A tyrosine on one of the target's helices stood out at this site, with a stretch of the binder's CDR3 loop packed against it and hydrogen-bonded to it. The target was a PerC family transcriptional regulator from Escherichia coli, and the binder was a 125-residue nanobody. Nothing was tested at the bench: all structures and effects on binding were computed predictions.

Target sequence: MSTQKRRLEAVEDLIALKLEVAGCWRRASARWLTVMGEADITDAQREWLLRRREYCMSQIMPPGKVNSEK

Starting nanobody: DVQLVESGGGLVNPGGSLRLSCAASGRTSYTKYMGWFRQAPGKEREFVVAIDRDGSTKDAVSLEGRFTISRDNAKNTVYLQINSLRPEDTAVYYCASLLGAGSSGAVNDFLYHYWGQGTLVTVSS

Predicted complex (target, then binder):
């Protein structure tokens, strides 16, 4: 079993970055998923993309617990 | 792409001061934060300080008062002023660029896209 630290390699995608800048976190996460499916993505890039998508999703959650829905 | 070039590292005596520079070039319009991180031998990389596009800063609480970030927008350069240097400040210092993201990402090295090669600061014991 490997005990090595994982290496992360960032991926630049202008479409996803524009969506993040606009505050469109759900659409940015979906765009990063599309990027993850490209044929030339390495394992290090895939791990980075997974963490980036988690970050995007965390930005659309309201802070704390709220009962504003239904 | 963004290119980052650090400079200003070197050997200093305890109690001394040093100013590091990080010149950025390329597509900087999506940069949310410019940050400084450091890694001492045998230790994990740690956050030092960051500055956003509006000039607001975040700094590591444990380093309060000794590490100051500033920016020269005309030169696309950020600076790290290190005062009252101690032997435990010996490390490789890295400049990094965080593209996109929100302000909550500034302390998370995993989110930064571009990194300089680092500049070594050695504080004699």
């Amino acid at each position: 079993m490997s005990t090595q630290k994982r290496r992360l390699e960032a991926v630049e995608d202008l479409i996803a970055l524009k969506l993040e800048v606009a505050g469109c976190w759900r659409r940015a996460s979906a765009r990063w998923l599309t990027v993850m499916g490209e044929a030339d993505i390495t394992d290090a890039q895939r791990e980075w993309l997974l963490r980036r998508r988690e970050y995007c999703m965390s930005q659309i959650m309201p802070p704390g617990k709220v009962n504003s829905e239904k | 792409d963004v290119q980052l070039v650090e400079s200003g590292g070197g050997l200093v005596n305890p109690g001394g001061s040093l100013r590091l520079s990080c010149a950025a070039s390329g597509r900087t319009s999506y940069t949310k934060y410019m940050g400084w991180f450091r890694q001492a031998p045998g230790k994990e990389r740690e956050f030092v300080v960051a500055i956003d596009r509006d000039g607001s800063t975040k700094d590591a609480v444990s380093l309060e008062g000794r590490f100051t970030i500033s920016r020269d927008n005309a030169k696309n350069t950020v600076y790290l002023q290190i005062n009252s240097l101690r032997p435990e400040d010996t490390a490789v210092y890295y400049c990094a660029s965080l593209l996109g993201a929100g302000s909550s990402g500034a302390v998370n090295d995993f989110l930064y896209h571009y990194w300089g090669q680092g500049t070594l600061v050695t504080v004699s014991s």

Residues are numbered sequentially along each chain, not by an antibody scheme. Besides that tyrosine, Y55, the target offered the aromatic W48, the basic R51 and R52, the acidic E12 and E20, and several leucines. Each trial made one or more swaps in the reference, meaning the best nanobody so far.

## Trial 1: Y30R

In CDR1, Y30 rested against target L14 and K18. The Y30R variant, set against the starting design, was predicted to be a much stronger binder and became the reference. Arginine kept the L14 contact and formed a salt bridge with target E12. A flexible, polar side chain probably suited this partly charged patch better than a ring.

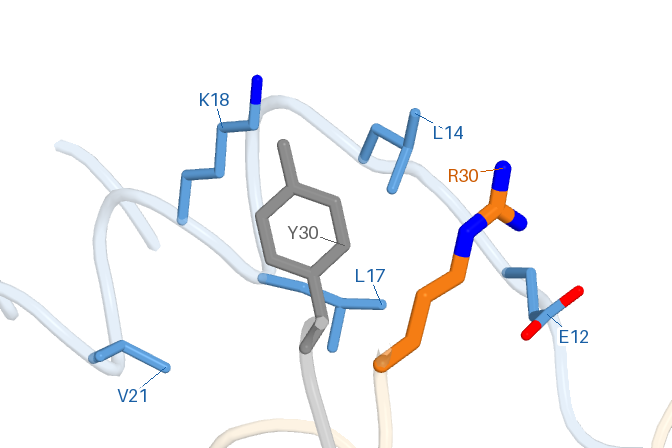
Y30R near target E12, L14, L17, K18 and V21, with the old side chain gray, the new one orange and target residues blue. Dashes in these pictures mark polar contacts in a single prediction; the text goes by what most predictions agree on, which may be fewer bonds.

## Trial 2: G102Y and Y114N

In CDR3, the G102 backbone hydrogen-bonded to target Y55, and Y114 to target E12. The binder bearing G102Y and Y114N was predicted to stick far worse than the reference. It could not be placed reliably on the target, and neither swap could be blamed alone.

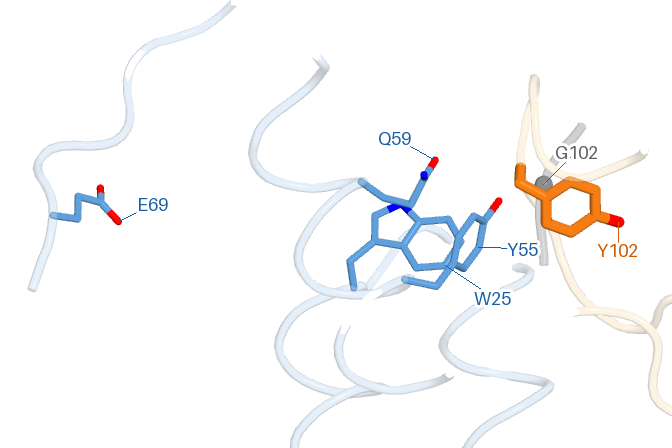
G102Y with target W25, Y55, Q59 and E69.

## Trial 3: N108I

N108, in CDR3, had no lasting contact with the target. For the N108I variant, predicted binding improved, and the swap was carried forward. Isoleucine lay against target Y55, probably helping by covering part of its ring with nonpolar surface.

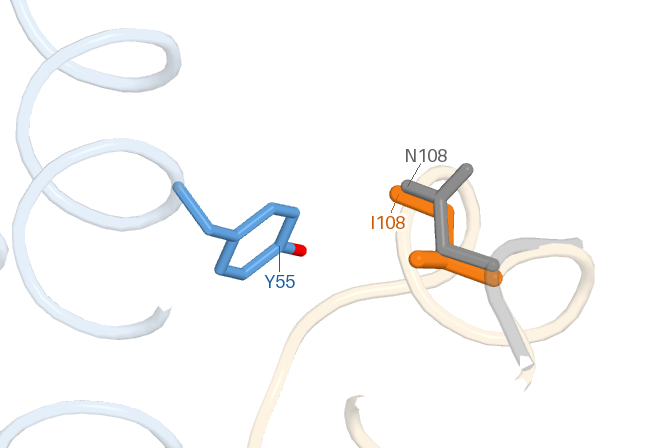
N108I with target Y55.

## Trial 4: F110D

F110, in CDR3, leaned on target L8 and R51, and its backbone hydrogen-bonded to target W48. The binder with F110D roughly matched the reference in predicted binding, so F110 stayed. Aspartate kept those contacts and added a salt bridge to R51, which may have offset the loss of the ring.

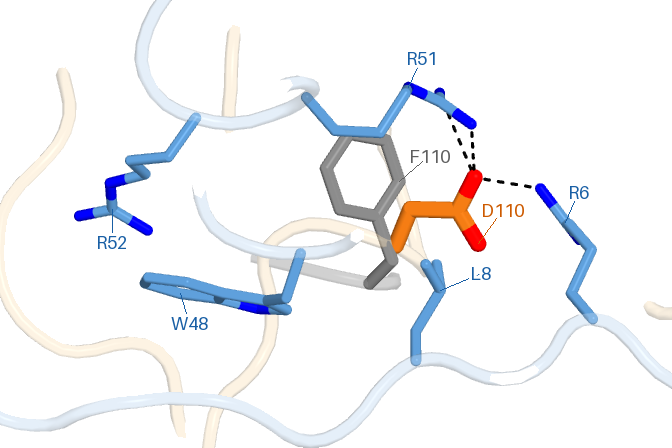
F110D with target R6, L8, W48, R51 and R52.

## Trial 5: L99Q and H113Y

In CDR3, L99 touched target E12 and L17 and made a backbone hydrogen bond to R52. H113 met target A10 and W48 and bonded to the V11 backbone. Carrying L99Q and H113Y, the nanobody fell far short of the reference in modelled binding. Y113 added contacts with target V11, E12 and L17, while Q99 kept only the backbone bond. Lost leucine packing was a plausible cause, but the swaps were not separated.

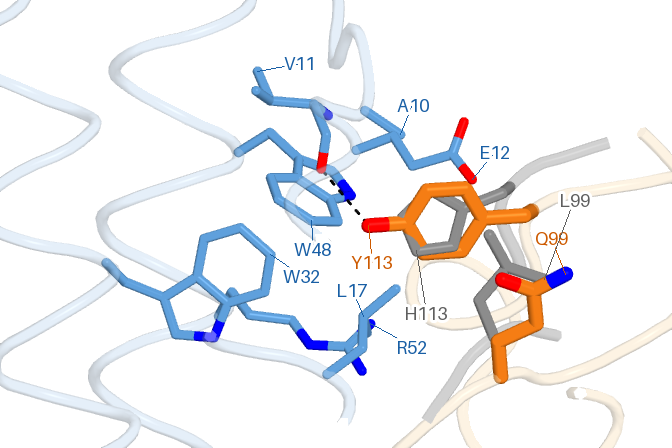
L99Q and H113Y with target A10, V11, E12, L17, W32, W48 and R52.

## Trial 6: A101M

A101, in CDR3, sat against target Y55, its backbone bonded to target E20. The A101M variant was predicted to be a much weaker binder than the reference. Methionine kept both contacts and reached target W25 and R52, but binder G102 lost its backbone bond to Y55. The extra bulk probably displaced the loop.

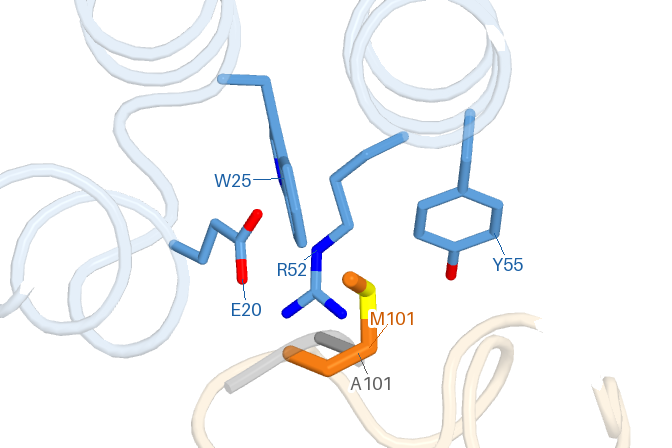
A101M with target E20, W25, R52 and Y55.

## Trial 7: A101V

A101V put a branched side chain in place of the same alanine, beside target E20 and Y55. This binder was expected to stick far worse than the reference. Its contacts were unchanged and did not explain the drop, though both swaps here suggested room for only a small residue.

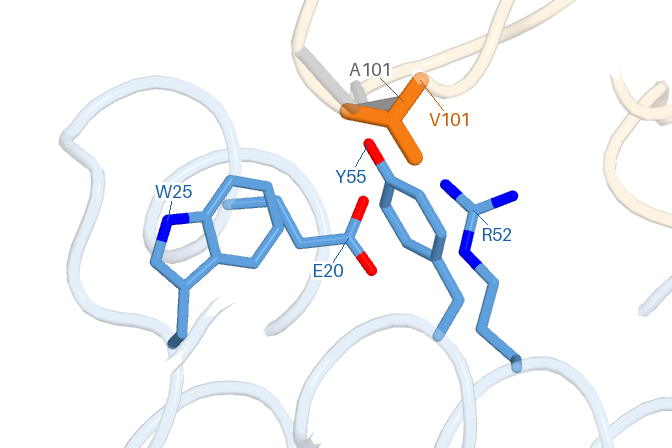
A101V with target E20, W25, R52 and Y55.

## Trial 8: R30Q

R30 formed a salt bridge with target E12 and rested on L14. For the R30Q variant, computed binding persisted about unchanged, and arginine was retained. Glutamine kept the L14 contact without the salt bridge, suggesting that charge pairing was not essential to the gain over tyrosine.

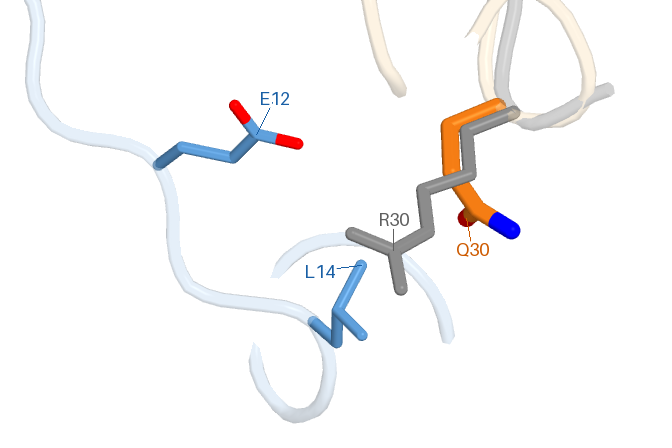
R30Q with target E12 and L14.

## Trial 9: R30V

R30V shortened the side chain that reached target E12 and L14. The binder with this swap was predicted to underperform the reference. Valine lost the salt bridge and only grazed L14, although binder H113 gained contact with target L17. Unlike glutamine, valine was probably too short to lie along L14.

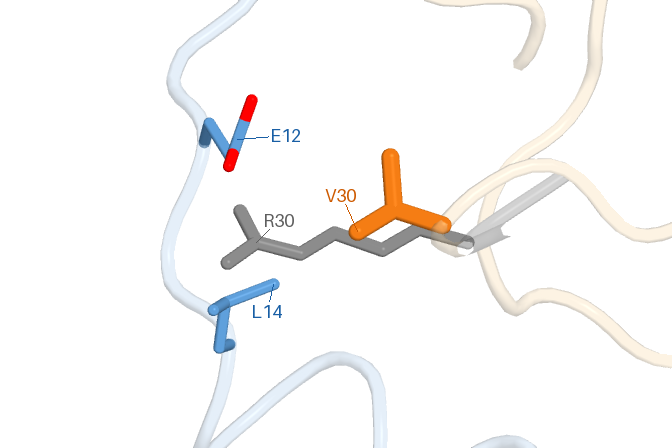
R30V with target E12 and L14.

## Trial 10: L99A

L99A trimmed the leucine that lay against target E12 and L17 and bonded through its backbone to R52. This nanobody trailed the reference by a wide margin in predicted binding. No dependable binding geometry emerged, but the single swap suggested that the leucine's nonpolar bulk anchored the loop.

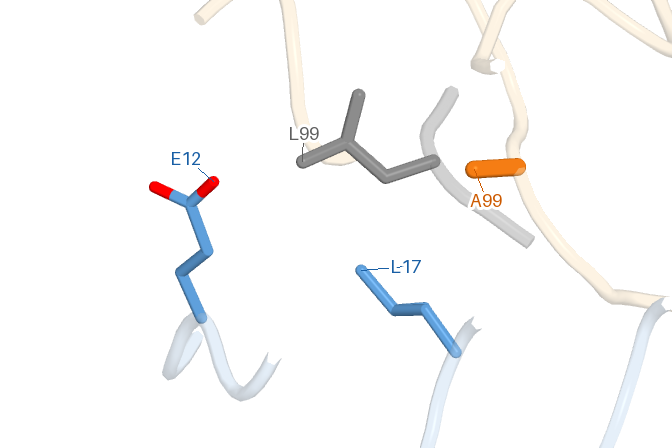
L99A with target E12 and L17.

## Trial 11: F110W

F110W enlarged the ring next to target L8 and R51, at the residue whose backbone bonded to W48. The variant was predicted to be about equivalent to the reference and was not adopted. Tryptophan added packing against target W48 and R52, so more contact here apparently brought little net benefit.

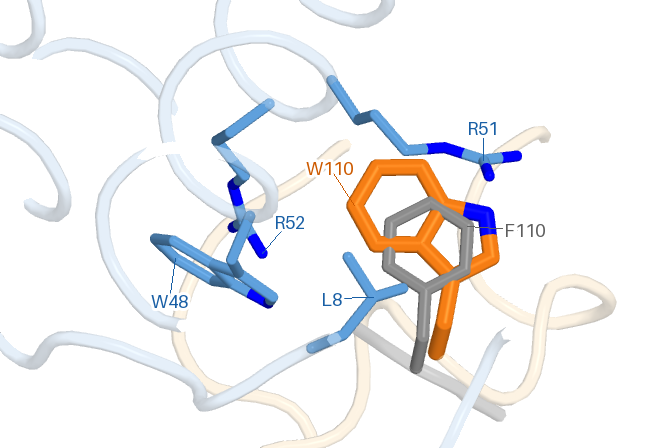
F110W with target L8, W48, R51 and R52.

## Trial 12: G100D and Y114H

G100, in CDR3, lightly brushed target L17, E20, V21 and R52, while Y114 hydrogen-bonded to target E12. The binder bearing G100D and Y114H was predicted to hold on far less well than the reference. Its placement was uncertain. Aspartate may have been crowded, or repelled by E20, but its effect could not be separated from that of Y114H.

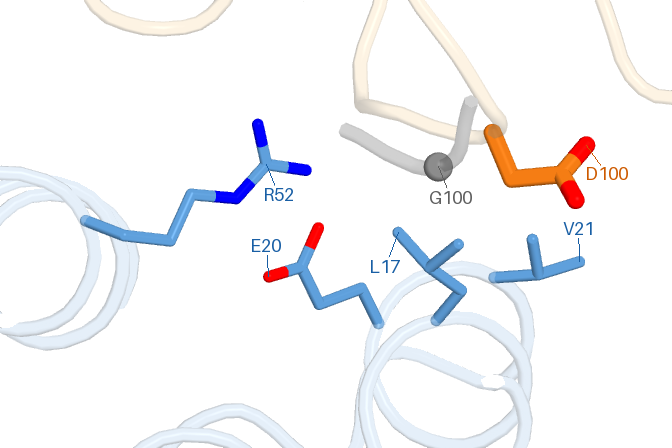
G100D with target L17, E20, V21 and R52.

## Trial 13: G102V

G102 held target Y55 through a backbone hydrogen bond. For the G102V variant, predicted binding deteriorated sharply. Valine touched target W25, but the Y55 bond disappeared, perhaps because branching so near the backbone changed the loop's shape.

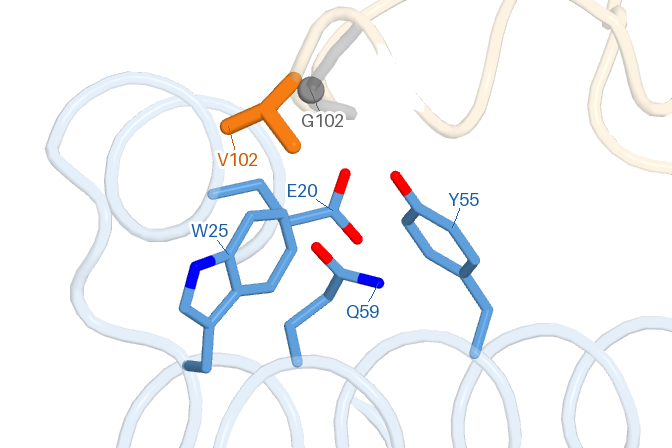
G102V with target E20, W25, Y55 and Q59.

## Trial 14: G102N and S104V

Alongside the G102 backbone bond to target Y55, S104 hydrogen-bonded to target Y55 and Q59. The binder with G102N and S104V was predicted to outbind the reference, and both swaps were carried forward. N102 kept the backbone bond, met target W25 and hydrogen-bonded to Y55 and Q59, while V104 rested on Q59. Binder G105 lost its backbone bond to Y55, and I108 its packing there. Asparagine seemed to take over the serine's polar role, though the gain belonged to the pair.

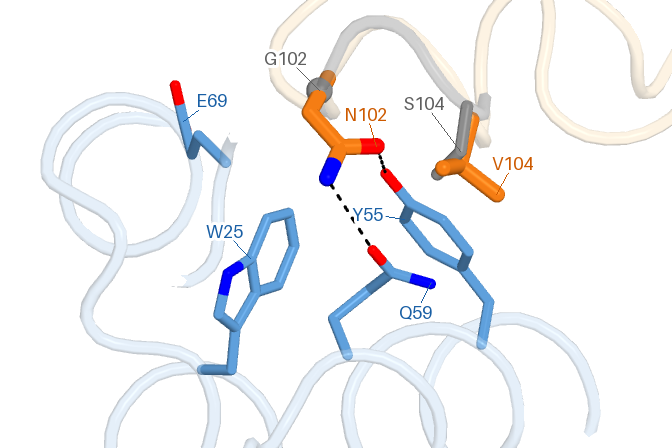
G102N and S104V with target W25, Y55, Q59 and E69.

## Trial 15: N102S

N102 now touched target W25 and bonded to Y55 and Q59. The N102S variant, set against the new reference, was predicted to be a much weaker binder. Serine made the same contacts, but binder V104 came away from Q59. That hinted at a shifted loop without fully explaining so large a drop.

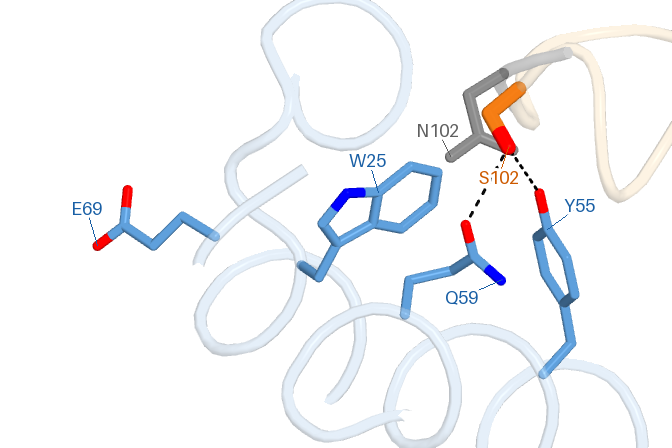
N102S with target W25, Y55, Q59 and E69.

## Trial 16: N102D

N102D replaced the amide beside target W25, Y55 and Q59 with an acid of similar shape. This binder was predicted to stick worse than the reference. The contacts persisted and offered no explanation. Possibly a charge was costly to bury here, or the amide was needed as a hydrogen-bond donor.

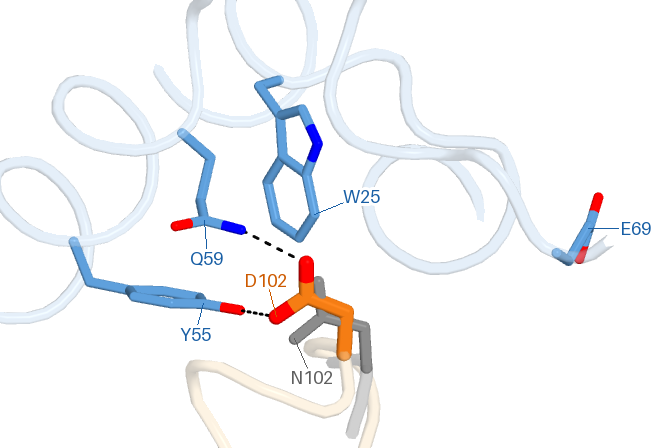
N102D with target W25, Y55, Q59 and E69.

## Trial 17: R30L and N102A

R30 paired with target E12, and N102 engaged target W25, Y55 and Q59. With R30L and N102A together, computed binding deteriorated greatly. No trustworthy complex was obtained. Both swaps removed polar groups from the interface, and either or both could have been responsible.

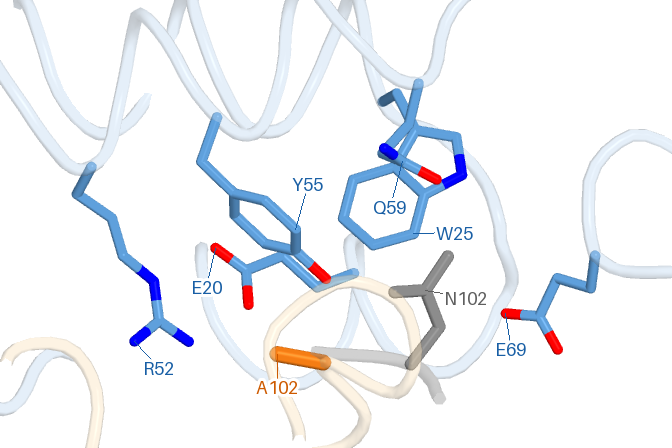
N102A, laid onto the earlier design's pose, with target E20, W25, R52, Y55, Q59 and E69.

## Trial 18: F110E

F110 still lay against target L8 and R51, with its backbone bonded to W48. The binder with F110E approximately matched the reference in predicted binding and was not kept. Like aspartate, glutamate preserved the contacts and formed a salt bridge with R51, apparently an even trade for the ring.

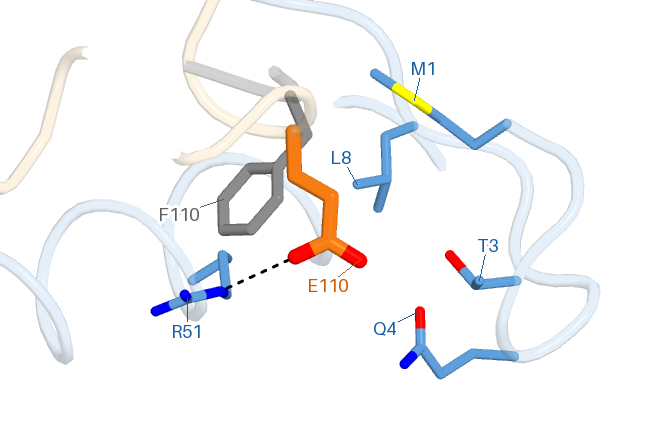
F110E with target M1, T3, Q4, L8 and R51.

## Trial 19: L99K and F110V

L99 contacted target E12, L17 and R52, and F110 contacted target L8, W48 and R51. Carrying L99K and F110V, the nanobody was predicted to bind far more weakly than the reference. It had no reliable placement. Earlier trials made the loss of leucine the likelier cause, but neither swap was tried alone.

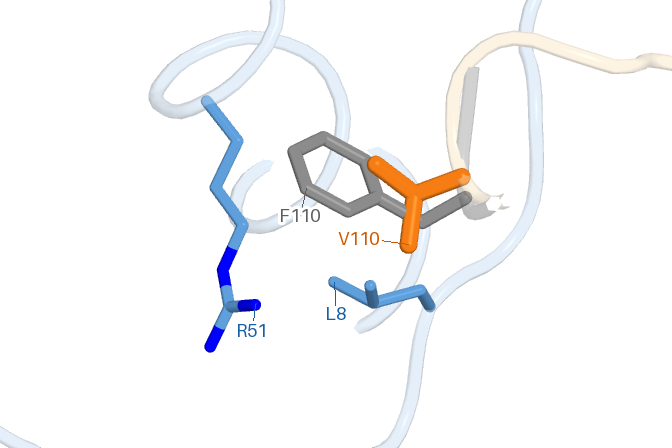
F110V, laid onto the earlier design's pose, with target L8 and R51.

## The final design

The best design came from trial 14 and carried Y30R, G102N, S104V and N108I. It was predicted to bind far better than the starting nanobody, with a confidently modelled interface.

Final sequence: DVQLVESGGGLVNPGGSLRLSCAASGRTSRTKYMGWFRQAPGKEREFVVAIDRDGSTKDAVSLEGRFTISRDNAKNTVYLQINSLRPEDTAVYYCASLLGANSVGAVIDFLYHYWGQGTLVTVSS

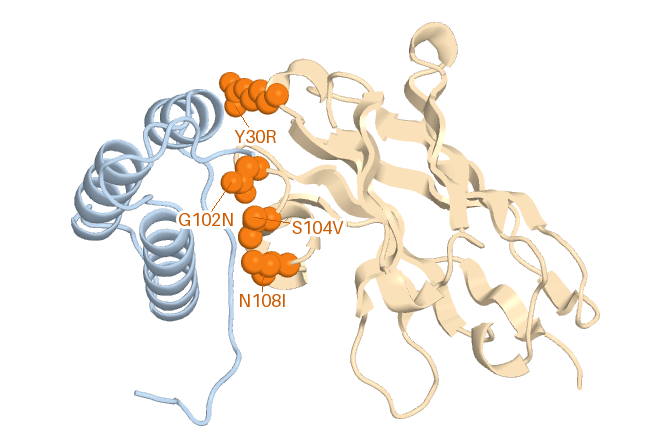
The final complex, with the target pale blue, the binder pale orange and side chains that differ from the start as orange spheres.

## What this target wants

The predictions favored an interface carried mainly by CDR3, with leucine at binder position 99 against target E12 and L17, and a small alanine at 101 beside target Y55. Asparagine at 102, paired with valine at 104, best served target W25, Y55 and Q59. Isoleucine at 108 helped when introduced, although its Y55 contact later disappeared. In CDR1, position 30 did best with a long polar side chain, arginine or glutamine.

Binder position 110 accepted aromatic or acidic residues, all of which kept the backbone bond to target W48. Binder L111 held target R52 and Y55, while H113 and Y114 engaged the target loop around E12, but none was varied alone, so their preferences remained open.

The predictions argued against trimming L99, enlarging A101, putting tyrosine or valine at 30, and using valine, serine or aspartate at 102. Extra contacts did not reliably improve predicted binding, and the favored designs all kept the CDR3 backbone hydrogen-bonded to target E20, W48, R52 and Y55.